How does a binder grip a surface with few large side chains at its centre? This site on the Bacteroidota heat shock protein HslJ is built mostly of strands rich in glycine and alanine, with flexible methionines nearby and charged residues around them. Structures and outcomes here all come from computed predictions of the interface, not from measurements.

Target sequence: MKAKYLPVLSICLGIIYSACSNPKDSATSSSDTASAIAETAPSTPALAITGVKWKLIELMGQPVADSVNGKEPFITFKKEDSSYAANGGCNGLGGKFELNEQTLRITFQQGMSTMMACPDMTIESGLKQVLTDADNYTISDSILSLNKARMAPLARFRKVE

Starting minibinder: GYKDEAKYVIEYYDGKRKYKVYLYPELIRKDKNGKKAYRGDFELYYKGKYVDEYMFVEEWFYDEEELIFFVYRVVRRIVRKLRR

Backbone model:
């Protein structure tokens, strides 16, 4: 509960006044899940981002073919060492990620790439840009979205069974 | 192995320095589930100069892409020790 209230005057008298007689001081901390600085995301317990393969299906609002240069584009996340592995249809890409499941924040650090040239490099190039720009994620209906702020998803992936 | 005979050339970036990794894998066995055993080695270079190498005698993966990511994780450990 951060909130310092607005300046001096509030129409809701009791609150400033109470520094809160709310039901049980939820003093707290900002946001109602105040007791935690980080919000707990409801989707986290049932479907983890790690330990599954995510097939790339959309990039910058455009559908991605099932096969690019004969490969299926994907990303995976390994919890044990906080590493990701990805492929956008040409080179293997990998690096570290930092993940906060309570706030749904994720960021990526460049780490490695194989060094091949392929006929279509556009999906790999776009996926690299997504990994540079993304700062949060959402998971719904077995779809992972990597996002920047509140913009439309930079990329979407489907869980692979 | 000789650099021009590497099956994979990998660029590794630790946040400051770029390294080249020359990977020489060999498939030696498959199990009934399609998992494959590999042996081989890789060599690590910085600015064209040898830094280190690593040999593996039996590592199991479903494909060579998983092997490449195993190599990435090993290289990360090696580079961290070099920078201590």
């Amino acid at each position: 509960m951060k909130a310092k209230y607005l300046p001096v005057l509030s129409i809701c008298l009791g609150i400033i006044y109470s520094a809160c007689s709310n039901p049980k001081d939820s003093a707290t901390s900002s946001s109602d899940t105040a007791s935690a600085i980080a919000e707990t995301a409801p989707s986290t317990p049932a479907l983890a981002i790690t330990g599954v393969k995510w097939k790339l299906i959309e990039l910058m609002g455009q559908p991605v073919a099932d096969s690019v240069n004969g490969k299926e584009p994907f990303i995976t996340f390994k919890k044990e060492d906080s590493s990701y592995a990805a492929n956008g249809g040409c080179n293997g890409l990998g690096g570290k990620f930092e993940l906060n499941e309570q706030t749904l924040r994720i960021t990526f650090q460049q780490g490695m790439s194989t060094m091949m040239a392929c006929p279509d490099m556009t999906i790999e190039s776009g996926l690299k840009q997504v990994l540079t720009d993304a700062d949060n994620y959402t998971i719904s209906d077995s779809i992972l979205s990597l996002n920047k702020a509140r913009m439309a998803p930079l990329a979407r992936f489907r869980k692979v069974e | 192995g000789y650099k021009d005979e590497a099956k994979y050339v990998i660029e590794y970036y630790d946040g400051k320095r770029k390294y080249k990794v020359y990977l020489y894998p060999e498939l030696i066995r498959k199990d009934k589930n399609g998992k494959k055993a590999y042996r081989g080695d890789f060599e690590l270079y910085y600015k064209g100069k040898y830094v280190d190498e690593y040999m593996f005698v039996e590592e199991w993966f479903y494909d060579e892409e998983e092997l490449i990511f195993f190599v990435y994780r090993v290289v990360r450990r090696i580079v961290r020790k070099l920078r201590r």

The 84-residue binder pairs its first strand with the target's backbone and lays a helix across the site. Each step makes one or more replacements in the incumbent, the best design so far.

## Step 1: F69W

Q: Binder F69, on the helix, rests against target A85, G92, L93, G94 and M112. What does F69W do?

A: Computed binding drops sharply, and the variant cannot be placed reliably on the target. Tryptophan's double ring may be too bulky here. The starting design remains the incumbent.

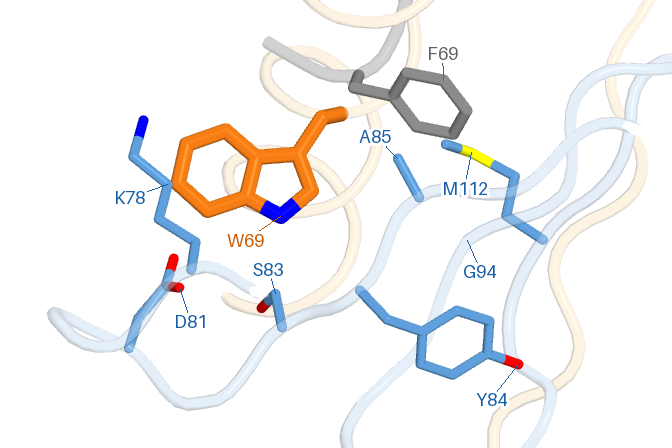
F69W near target A85, G94 and M112, with the old side chain gray, the new one orange and target residues blue. These views use one predicted model apiece and draw its polar contacts as dashes; the text goes by what most predictions agree on, which may be fewer bonds.

## Step 2: E11V+E65N

Q: Binder strand residue E11 shares a backbone hydrogen bond with target S113 and touches M115. Helix residue E65 meets target F74 and hydrogen-bonds to N87. How does E11V+E65N fare?

A: Computed binding goes down, so both are discarded. Valine preserves the strand contacts, while the shorter asparagine only grazes target F74 and N87. Position 65 is the likelier cause, though the pair does not isolate it.

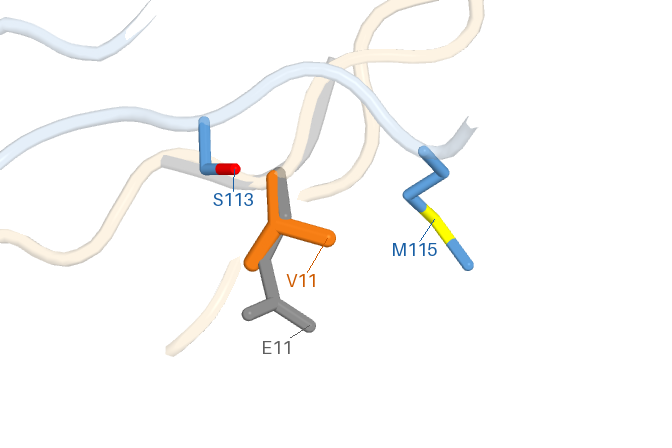
E11V beside target S113 and M115.

## Step 3: K81R

Q: Binder K81, on the helix, has no lasting contact with the target. Does K81R matter?

A: Computed binding holds about level, and the incumbent stays. Arginine keeps the charge and likewise finds no partner. Elsewhere, binder E65 gains a salt bridge to target K71, and binder R76 leaves target K96.

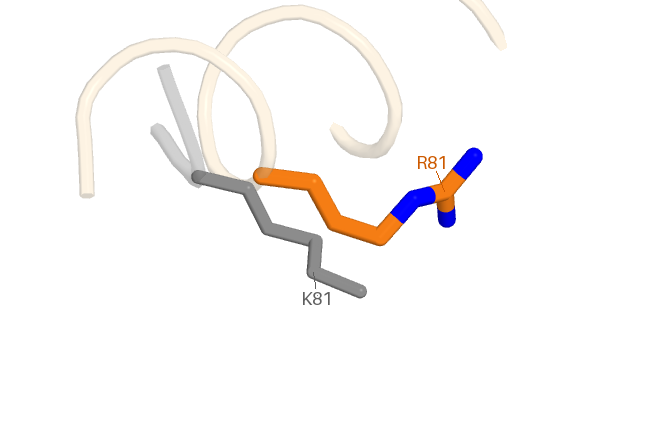
K81R, with no target residue close enough to draw.

## Step 4: R73K

Q: On the binder helix, R73 lies against target D81, forming a salt bridge, and against the like-charged K78. What follows from R73K?

A: Down goes computed binding, and arginine stays. Lysine retains the salt bridge and the nearby like charge but loses the packing against both residues. Arginine's broad, flat end probably supplies a fit that charge alone cannot.

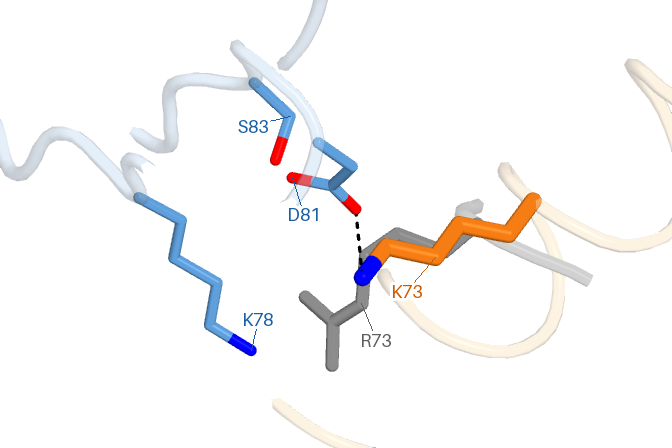
R73K near target K78, D81 and S83.

## Step 5: E65S

Q: Binder E65 reaches from the helix to target F74 and N87. What happens with E65S?

A: Computed binding falls steeply, with no dependable pose, and serine is rejected. As with asparagine earlier, the side chain is shorter and neutral, suggesting that glutamate's reach, its charge or both matter.

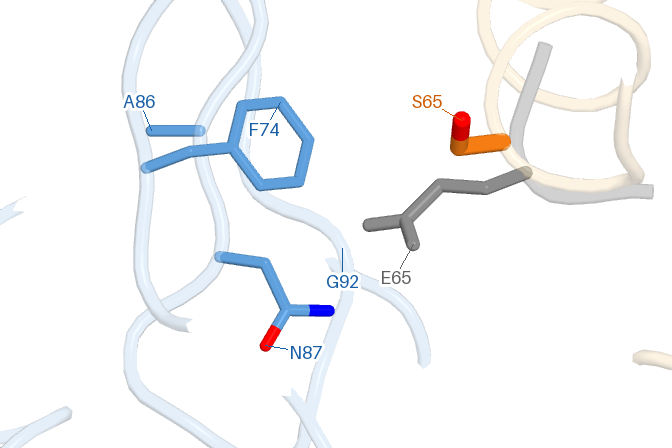
E65S laid onto the incumbent's pose, near target F74 and N87.

## Step 6: V9L+Y72H

Q: Binder strand residue V9 pairs its backbone with target M115. Helix residue Y72 covers target G94, G95, G111 and M112, hydrogen-bonding to the G95 backbone. What does V9L+Y72H bring?

A: It brings a large fall in computed binding and is dropped. No trustworthy pose emerges. Glycines expose flat backbone that plausibly suits tyrosine better than the smaller histidine, but leucine may share the blame.

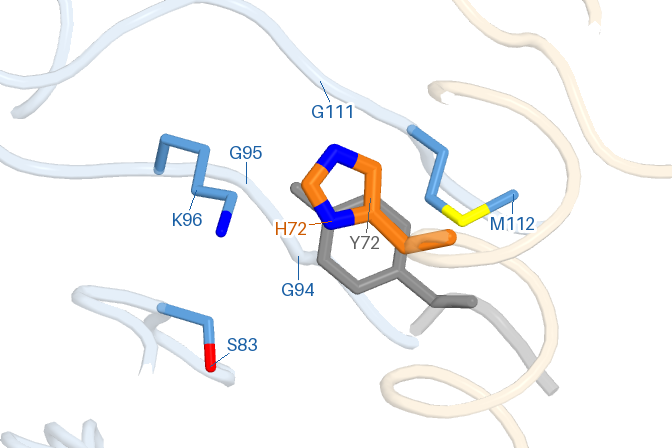
Y72H by target G94, G95, G111 and M112.

## Step 7: R76H

Q: Binder helix residue R76 touches target K96 and holds target D81 through a salt bridge and a hydrogen bond to its backbone. How does R76H compare?

A: Computed binding declines, leaving the incumbent in place. Histidine loses target D81 and merely brushes K96. Being shorter and mostly uncharged, it is probably a poor partner for that aspartate.

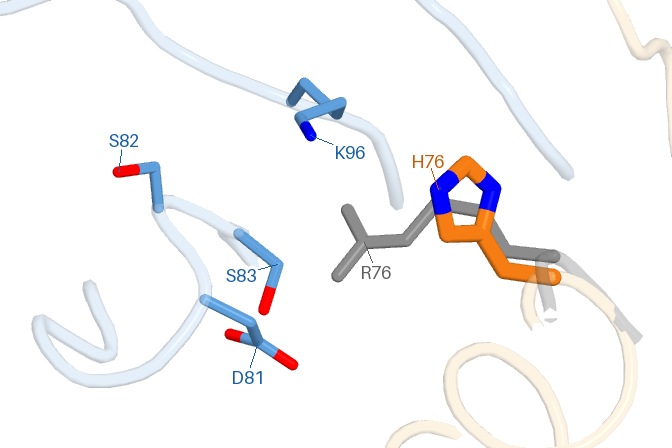
R76H near target D81 and K96.

## Step 8: Y13W+R76Q

Q: Binder loop residue Y13 touches target Q110 and pairs its backbone with G111, while binder R76 bridges to target D81. Where does Y13W+R76Q lead?

A: To lower computed binding, so neither is kept. Tryptophan preserves the backbone bond and lies on target G111, M112 and S113, but glutamine loses D81. The missing salt bridge would fit step 7, although tryptophan's own effect is unknown.

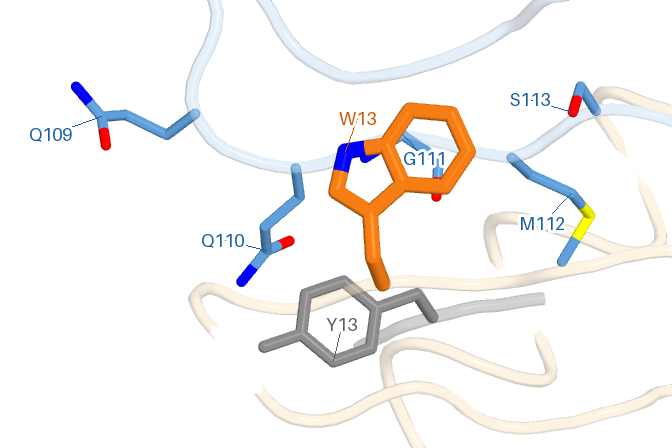
Y13W alongside target Q110, G111, M112 and S113.

## Step 9: F69I

Q: The ring of binder F69 covers the patch around target A85 and G94. What is the effect of F69I?

A: Computed binding goes down, and phenylalanine remains. Isoleucine only skims target S83, Y84, A85 and G94. Taken with the tryptophan result, this suggests that the patch prefers a flat ring of moderate size.

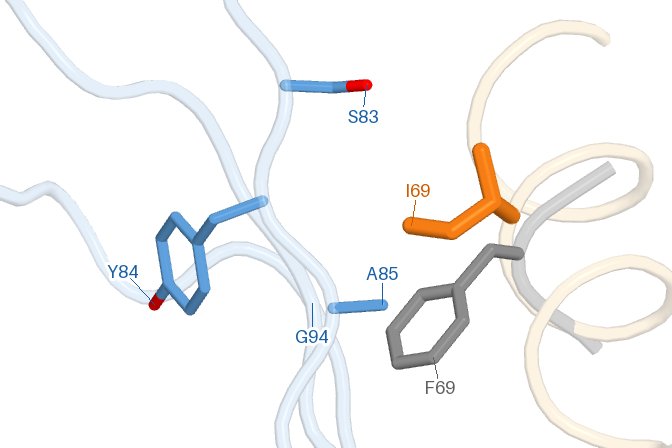
F69I near target S83, Y84, A85 and G94, with the old binder laid onto the new pose.

## Step 10: R80H

Q: Binder R80, on the helix, sits near another positive charge, target K96. What does R80H change?

A: Computed binding hardly moves, and the replacement is not adopted. Histidine removes the like-charge pairing and makes no stable contact, so any repulsion was probably weak.

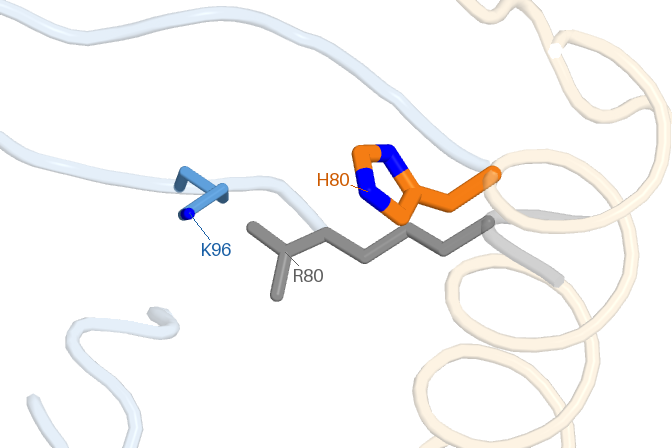
R80H with target K96.

## Step 11: R29K+K81R

Q: Neither R29, on the binder's second strand, nor its helix residue K81 engages the target steadily. How about R29K+K81R?

A: The incumbent stands, with computed binding essentially unchanged. Both replacements conserve charge and remain off the interface, which likely explains the tolerance.

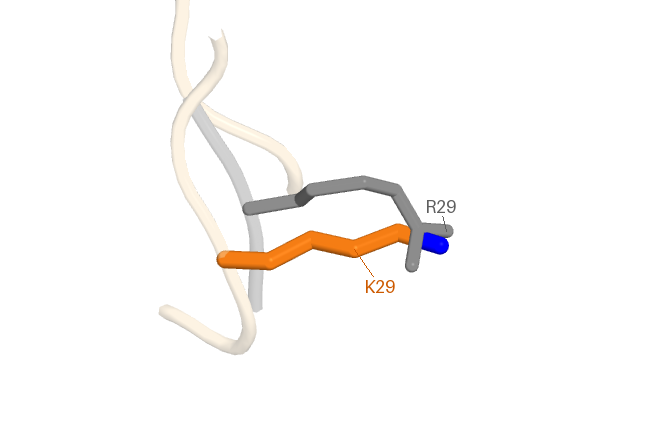
R29K, with no target residue within drawing range.

## Step 12: R80M

Q: R80M puts a nonpolar side chain where binder R80 neighbours target K96. What results?

A: Computed binding stays roughly flat, and methionine is not carried forward. It finds no steady partner. Binder F69 trades target G92, L93 and M112 for K78, S83 and Y84, so that ring can apparently slide at little cost.

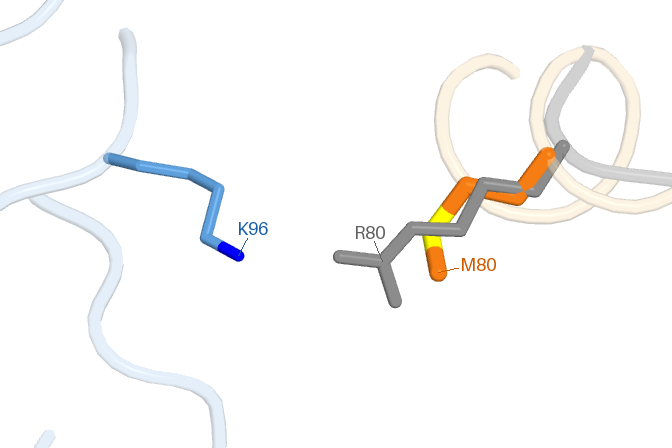
R80M with target K96.

## Step 13: V57G

Q: V57 lies in a binder loop, without sustained target contact. What does V57G do?

A: Computed binding goes up sharply, making this the new incumbent. Glycine has no steady contact either, but the pose shifts. Binder E64 gains a salt bridge to target K71 and takes over the hydrogen bond to target N87 from binder E65, which now bridges to target K53. Glycine's backbone freedom may let the binder settle differently, though local contacts cannot establish that.

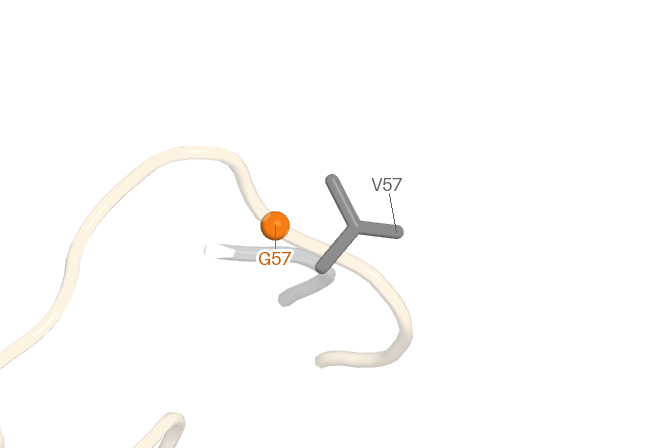
V57G, with the old binder laid onto the new pose and no target residue near enough to draw.

## Step 14: L27E

Q: Binder L27, on the second strand, makes no regular contact with the target. How does L27E turn out?

A: Computed binding plunges, and the V57G design remains the incumbent. Glutamate stays off the target, yet the pose moves, and binder E64 and E65 lose their links to target K71, N87 and K53. A charge here may disturb the binder's own hydrophobic packing.

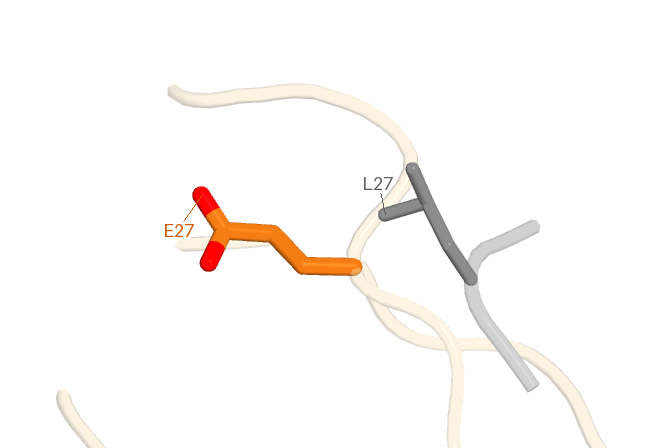
L27E, with no target residue close enough to show.

## Step 15: Y12N+P25L

Q: Binder Y12, on the first strand, lightly brushes target G111 and M112. Binder P25, on the second, has no steady target contact. What comes of Y12N+P25L?

A: Computed binding rises, and both are kept. Asparagine hydrogen-bonds to the backbone of target G111. In a shifted pose, binder Y13 hydrogen-bonds to target Y84 and nestles against L93 and G111, while binder K20 and I68 leave target M115 and M112, respectively. Leucine stays off the interface but may suit a strand better than proline. Either replacement could be responsible.

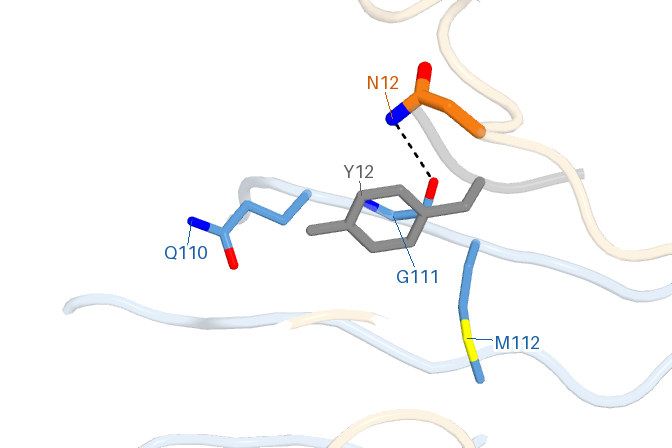
Y12N near target Q110, G111 and M112, with the old binder laid onto the new pose.

## The design and its lessons

The best design overall carries Y12N+P25L+V57G, with computed binding far above the start's.

Final sequence: GYKDEAKYVIENYDGKRKYKVYLYLELIRKDKNGKKAYRGDFELYYKGKYVDEYMFGEEWFYDEEELIFFVYRVVRRIVRKLRR

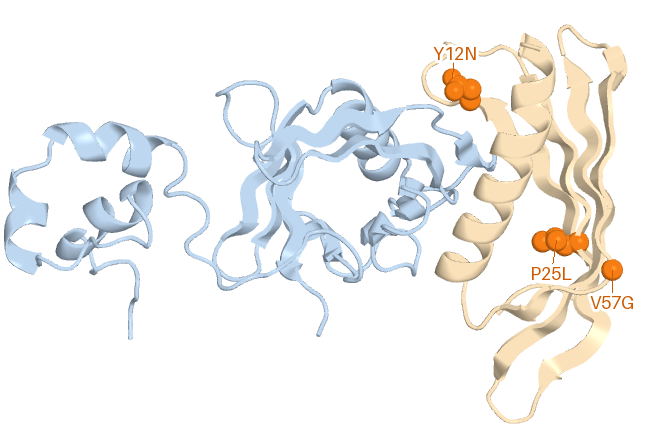
The final complex, with the target pale blue, the binder pale orange and side chains that differ from the start as orange spheres.

The predictions favor a binder whose backbone at positions 9, 11 and 13 pairs with target M115, S113 and G111. On the helix, they favor flat aromatic rings over the target's small residues: phenylalanine at 69 and, less certainly, tyrosine at 72. Around these they favor long charged side chains: arginines at 73 and 76 toward target D81, and glutamates at 64 and 65. In the final model, binder E64 holds target K71 and N87, while binder E65 meets target F74 and hydrogen-bonds to T76.

Away from the interface, the predictions favor glycine at binder position 57 and leucine over glutamate at 27. Leucine at 25 is supported only together with the interface asparagine at 12, and positions 80 and 81 tolerate the replacements tried. What they disfavor is a bulkier or branched residue at 69, and shorter side chains at 65, 73 or 76.